Substitutions in a nanobody against a core-binding domain protein

The target was a core-binding (CB) domain-containing protein from Cyanophyceae.

Target sequence: MSEFEKEVAKIEKYNQPLLDGFKVWLEKANLSAKTIKMHITNIEFFAEYLVYYEPLQKLDEADEQDVSSFLIDWFPRKALWASESSTKSYMTSFKKFFSYMVETDKISPDIEAEVKDTLKEYKDDFLDAVSE

Starting nanobody, numbered sequentially along the chain: EVQLVESGGGVVQPGRSLRLSCAASGFIFSKSFMHWVRQAPGKGLEWIGNIFNEVLINYNPSLKSLVTISRDDSTNTLYLQMNSLRAEDTAIYYCARARGAFVSSISDFDSWGKGTLVTVSS

A model of the two together, with the target as the first chain:
């Protein structure tokens, strides 16, 4: 197993408690089981993106630039199944995930604010990126 | 070793339904994106759709009213339900695996079955 693969595995182990906590947090919000599974699936794939190339990032190291690069560039280019519907789904999942991370003291509230501002300001650009 | 084996093809009359199966082995099926692709005579490969789990299922827009993709992780089986079949649905149907969420082209799928022939003929 390469050194790259070993580092990815370490980050995946690190991220798992964060994902487990997010699931519990979502369950408290009276969301359907299907909706919860959708949000978890979306953040798992975002985590996959964060370790696709160096520099490798943990979920708690992501910020608004990572979110925007995923939505404007990576997802439209690298997921043959990308759509406006799935893009909107990711945007909702990001808002919830970063709120969870602030509420559990994993990230600064400034990061959540930047993510939400980015999602609001560039929504149409993100949707246009998958419309072609 | 990864193995994908399609079954359920055959000759059917137009308007009928057919369910194809894909038996999977040699990998963790429950954690894999699975795809259906078809190739009509004299044509290129056409992506039908994919499934990761019960909340992440995607279809080619031109086919979405005709097909349903499902999976059974307890039996490692992928399914394609086709309804109201037409002569133009005659094709070899393949199941395929993508290593992760991020595959930009069907040429990048890492494992393919040998296909099962569906012939829609009156």
């Amino acid at each position: 197993m390469s050194e790259f693969e070993k580092e990815v595995a370490k980050i995946e182990k690190y991220n798992q408690p964060l994902l487990d906590g997010f699931k519990v947090w979502l369950e408290k919000a009276n969301l359907s089981a299907k909706t919860i599974k959708m949000h978890i699936t979306n953040i798992e794939f975002f985590a996959e993106y964060l370790v696709y190339y160096e520099p490798l990032q943990k979920l708690d190291e992501a910020d608004e630039q990572d979110v925007s690069s995923f939505l404007i560039d990576w997802f439209p280019r690298k997921a043959l199944w990308a759509s406006e519907s799935s893009t909107k789904s990711y945007m909702t999942s990001f808002k919830k995930f970063f709120s969870y991370m602030v509420e559990t003291d994993k990230i600064s509230p400034d990061i959540e604010a930047e993510v939400k501002d980015t999602l609001k300001e560039y929504k149409d650009d993100f949707l246009d990126a998958v419309s072609e | 070793e990864v193995q994908l084996v399609e079954s359920g093809g055959g000759v059917v009359q137009p308007g009928r339904s057919l369910r194809l199966s894909c038996a999977a082995s040699g990998f963790i099926f429950s954690k894999s994106f699975m795809h259906w692709v078809r190739q009509a005579p004299g044509k290129g490969l056409e992506w039908i759709g994919n499934i990761f789990n019960e909340v992440l299922i995607n279809y080619n827009p031109s086919l979405k009213s005709l097909v349903t993709i499902s999976r059974d992780d307890s039996t490692n089986t992928l399914y394609l339900q086709m309804n109201s079949l037409r002569a133009e649905d005659t094709a070899i149907y393949y199941c395929a695996r993508a290593r992760g969420a991020f595959v930009s082209s069907i040429s990048d799928f890492d494992s393919w079955g040998k296909g099962t022939l569906v012939t829609v003929s009156s």

All structures here were computed, so every effect on binding is a prediction rather than a measurement.

Against the starting design, A101F was predicted to win on binding. The binder's A101, in CDR3, had rested against target F45 and made backbone hydrogen bonds to target E48 and W81. Phenylalanine packed against both F45 and E48, although the bond to W81 disappeared, as did the contact between binder F109 and target L80. The ring's broader surface probably outweighed those losses, and this candidate became the incumbent.

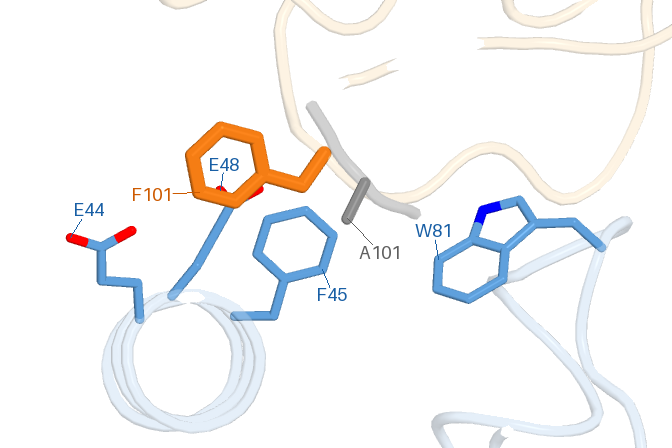
A101F with target E44, F45, E48 and W81, showing the old side chain in gray, the new one in orange and target residues in blue. The close-ups each come from a single predicted structure, whose polar contacts are dashed; only those that persist from model to model count as bonds in the text.

F33Y was notable for a large predicted loss of binding. The binder's F33, in CDR1, had lain against target F45 and W81, but with tyrosine the complex could not be modeled reliably. A hydroxyl is costly to bury without a hydrogen-bond partner, which may have been the difficulty beside these aromatic rings.

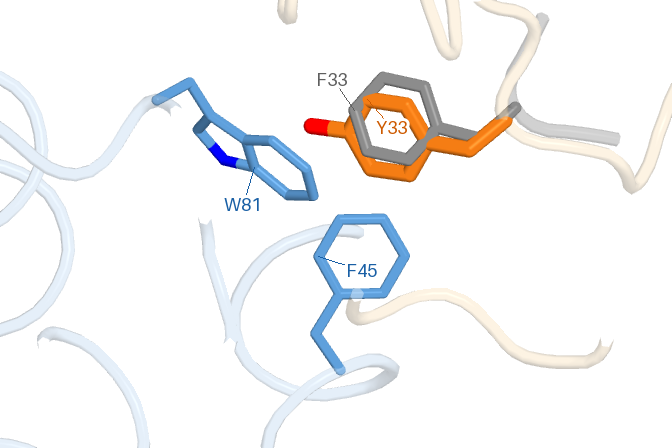
F33Y beside target F45 and W81.

For the V103W variant, predicted affinity declined sharply. In CDR3, the binder's V103 had formed backbone-to-backbone hydrogen bonds with target K78 and L80 while packing against L80. The variant had no dependable pose. With the two backbones so close, there may have been too little room for tryptophan.

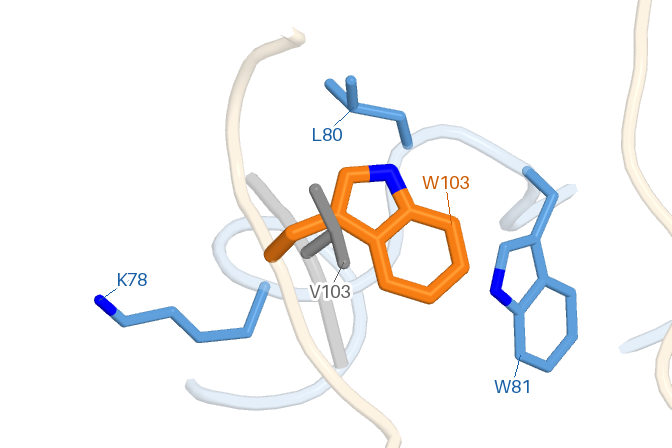
V103W near target K78, L80 and W81.

Compared with the incumbent, L56M was predicted to bind better. In CDR2, the binder's leucine had contacted target F45, whereas methionine reached T41 as well. Its longer, more flexible side chain presumably followed the helix surface more closely. The substitution was carried forward with A101F.

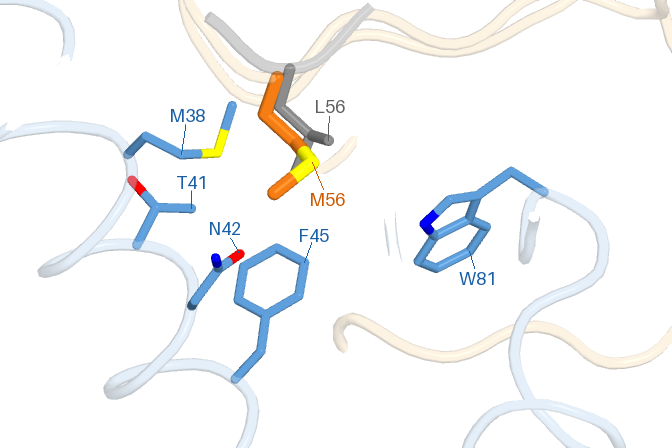
L56M among target M38, T41, N42, F45 and W81.

N50I/V103W deserved a look because it severely impaired modeled binding. The binder's N50, in CDR2, had only grazed target W81, while its V103 had held target K78 and L80. No trustworthy pose emerged. Since V103W had already fared badly alone, this showed only that N50I did not rescue it.

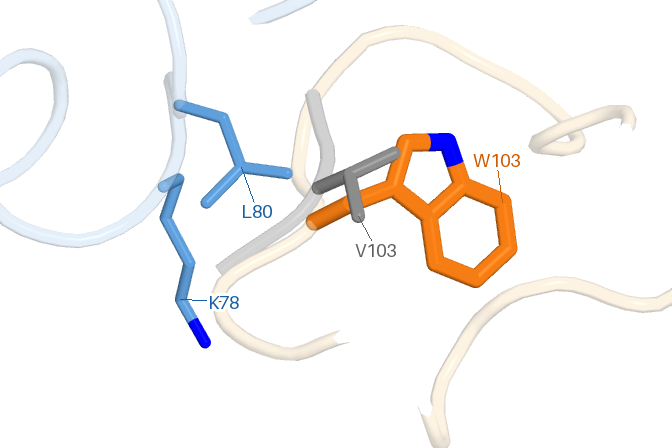
The V103W substitution of N50I/V103W, with target K78 and L80.

With N58K, computed affinity fell steeply. The binder's N58, in CDR2, had leaned on target W81, and the lysine variant could not be placed with confidence. A long, charged side chain may have suited this spot less well than a compact, neutral amide.

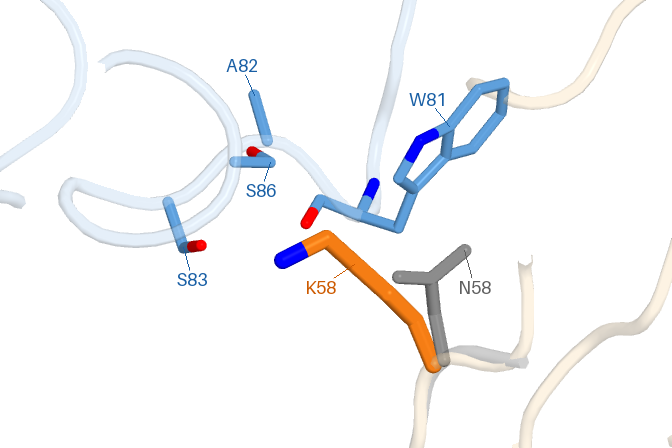
N58K laid onto the earlier design's pose, with target W81, A82, S83 and S86.

Against the incumbent, F33D was expected to lose on binding by a wide margin. Where the binder's phenylalanine had met target F45 and W81, aspartate made no lasting contact. Together with the tyrosine result, this suggested that the patch needed a nonpolar partner.

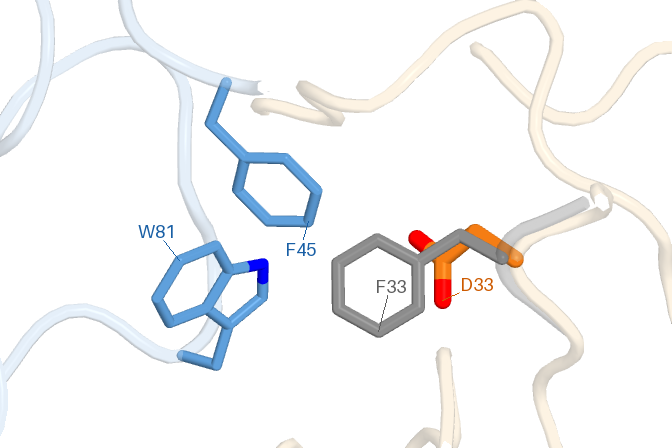
F33D beside target F45 and W81.

N53S was of interest because it weakened predicted binding. The binder's N53, in CDR2, had packed against target K37 and hydrogen-bonded to target T41. Serine lost the bond and only brushed K37, probably because its shorter side chain could not span the gap.

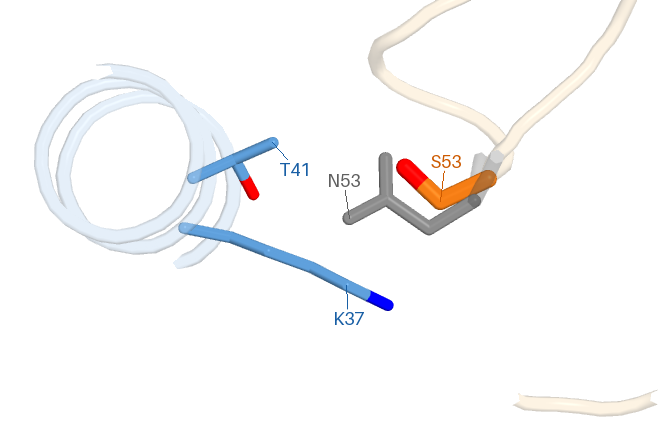
N53S with target K37 and T41.

For the F101E/S104V variant, expected affinity dropped greatly. The binder's F101 had contacted target F45 and E48, with a backbone bond to the latter, but glutamate scarcely reached E48. Also in CDR3, serine's packing against target K78 gave way to glancing valine contacts with K78 and L80, and binder V103 stopped packing against L80. Lost aromatic contact and repulsion from E48 were plausible causes, but neither substitution was tested alone.

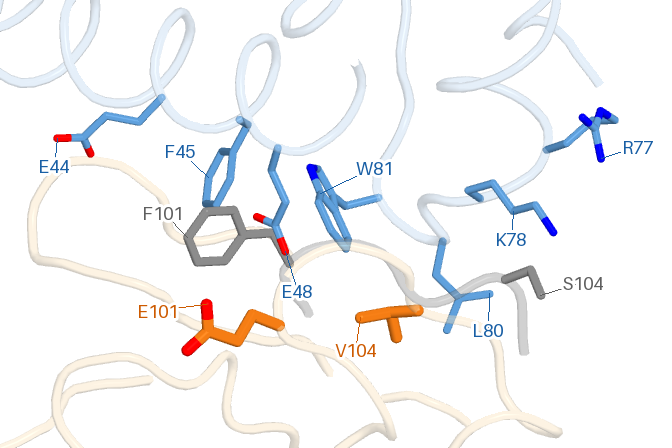
F101E/S104V with target E44, F45, E48, R77, K78, L80 and W81.

Relative to the incumbent, F102V was predicted to bind far worse. The binder's F102, in CDR3, had nestled among target F45, E48, F70, W74, K78 and W81. Valine left the binding pose uncertain, and was probably too small to fill this largely aromatic pocket.

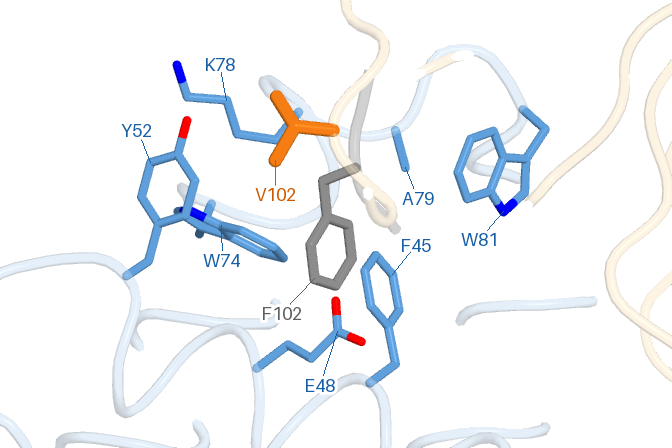
F102V among target F45, E48, Y52, W74, K78, A79 and W81.

V103Y merited attention for greatly reducing predicted binding. The binder's valine had paired its backbone with target K78 and L80, but tyrosine, like tryptophan, yielded no reliable complex. This strengthened the inference that a bulky ring did not fit there.

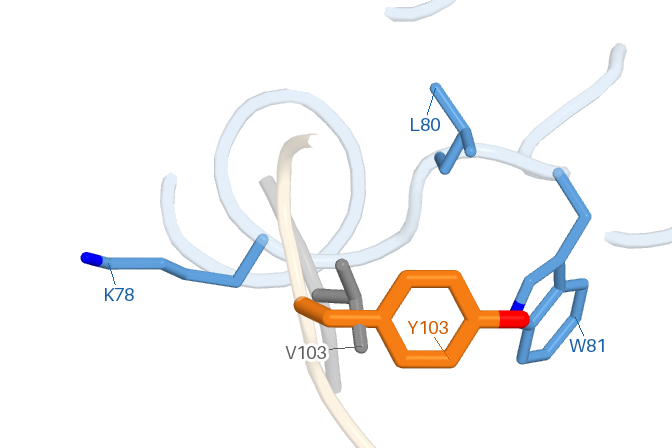
V103Y near target K78, L80 and W81.

For V103D, modeled affinity declined steeply. The binder's aspartate kept both backbone bonds to target K78 and L80 but lost valine's packing against L80, although binder F109 regained contact with that leucine. The backbone bonds were apparently insufficient without a compact, nonpolar side chain.

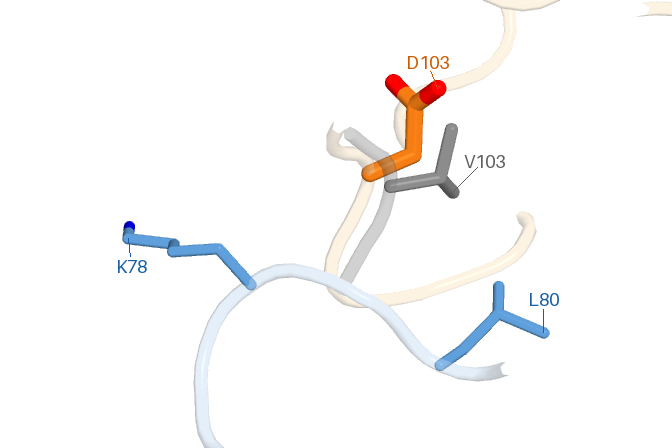
V103D with target K78 and L80.

Against the incumbent, F102N lost heavily on computed binding. The binder's asparagine hydrogen-bonded to target Y52 and touched Y52, W74 and K78, but gave up F45, E48, F70 and W81. Nearby, binder F101 lost its backbone bond to target E48, and binder V103 and S104 lost their packing. As with valine, the result suggested that the pocket needed a large hydrophobic group, which may also have steadied the loop.

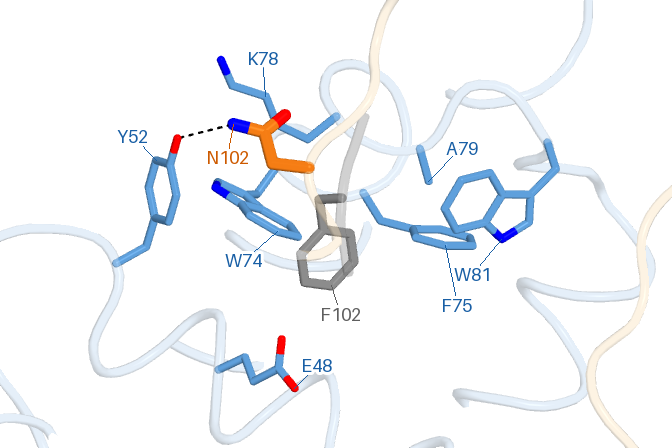
F102N among target E48, Y52, W74, F75, K78, A79 and W81.

F33M was worth a look because it improved predicted binding. The binder's methionine lay against target F45 and W81 just as phenylalanine had, so the contacts alone did not explain the gain. Unlike tyrosine or aspartate, it added no strongly polar group, and its flexibility may have allowed a closer fit. It joined A101F and L56M in the incumbent.

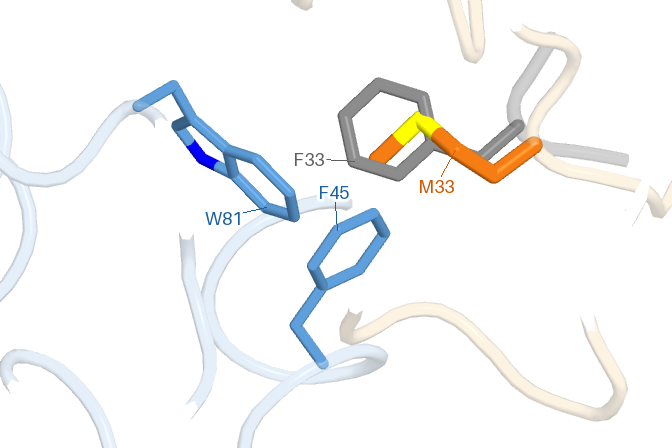
F33M beside target F45 and W81.

With N53H, computed affinity fell sharply. Histidine preserved the binder's contact with target K37 and its hydrogen bond to target T41. Binder M56 even gained contact with target M38, and binder F102 with target E48. These contacts did not account for the loss, though this result and the one for serine hinted that asparagine's particular size and geometry mattered.

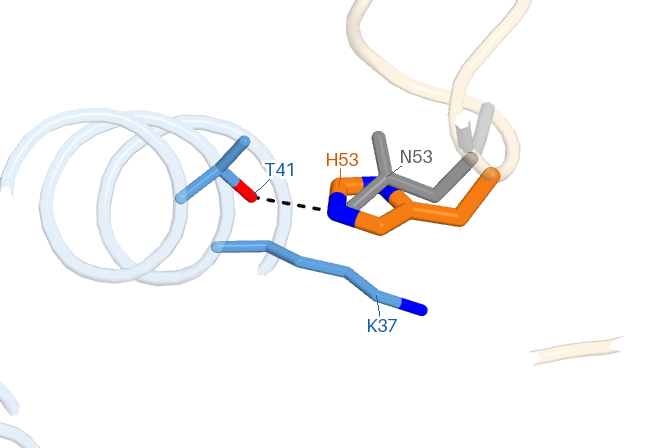
N53H with target K37 and T41.

Set against the incumbent, F101Y/S105D was expected to win on binding. The binder's tyrosine retained the packing against target F45 and E48 and the backbone bond to E48. At binder position 105, also in CDR3, aspartate only skimmed target L80, as serine had. The unchanged contacts offered no explanation, and neither substitution could be credited separately. Both were kept.

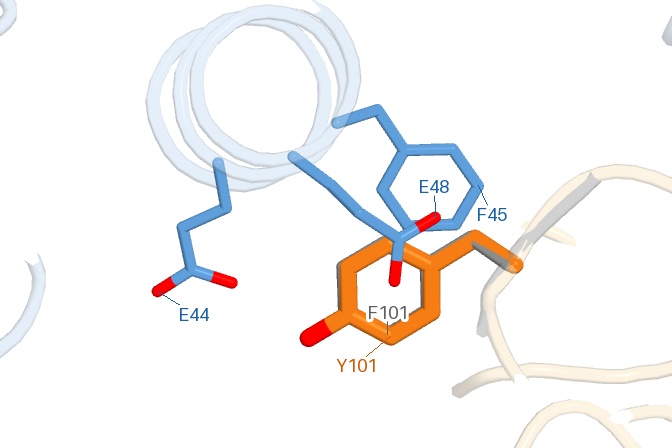
The F101Y substitution of F101Y/S105D, with target E44, F45 and E48.

The best design overall differed from the start by F33M/L56M/A101Y/S105D. It was predicted to bind far better than the starting nanobody, and its interface was modeled with confidence.

Final sequence: EVQLVESGGGVVQPGRSLRLSCAASGFIFSKSMMHWVRQAPGKGLEWIGNIFNEVMINYNPSLKSLVTISRDDSTNTLYLQMNSLRAEDTAIYYCARARGYFVSDISDFDSWGKGTLVTVSS

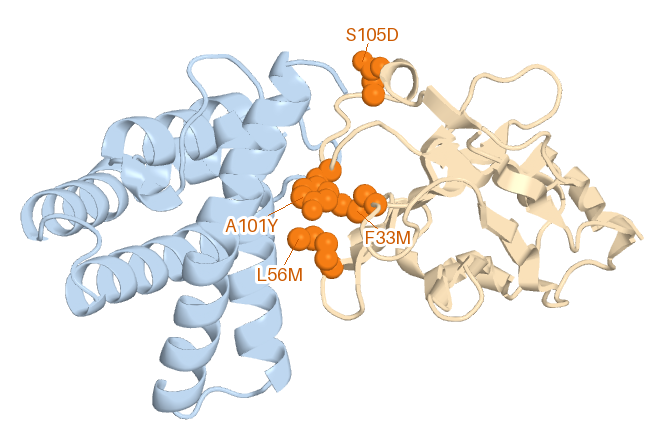
The whole final complex, with the target in pale blue, the binder in pale orange and side chains that differ from the start as orange spheres.

The predictions favored a binder that surrounded target F45 and W81 with hydrophobic side chains. In CDR3, that meant phenylalanine at 102 for the aromatic pocket, an aromatic ring at 101 against target F45 and E48, and compact valine at 103, where the backbone paired with target K78 and L80. Tyrosine at 101 and aspartate at 105 were supported only as a pair. Elsewhere in the binder, methionine was preferred at 33 and 56, and asparagine at 53 and 58. Binder W47, F52 and V55 supplied further packing, and binder E54 formed a salt bridge with target K37, though none of these was varied.

The predictions disfavored a hydroxyl or negative charge at binder position 33, smaller residues at 102, bulky rings or aspartate at 103, serine or histidine at 53, lysine at 58, and the F101E/S104V pair.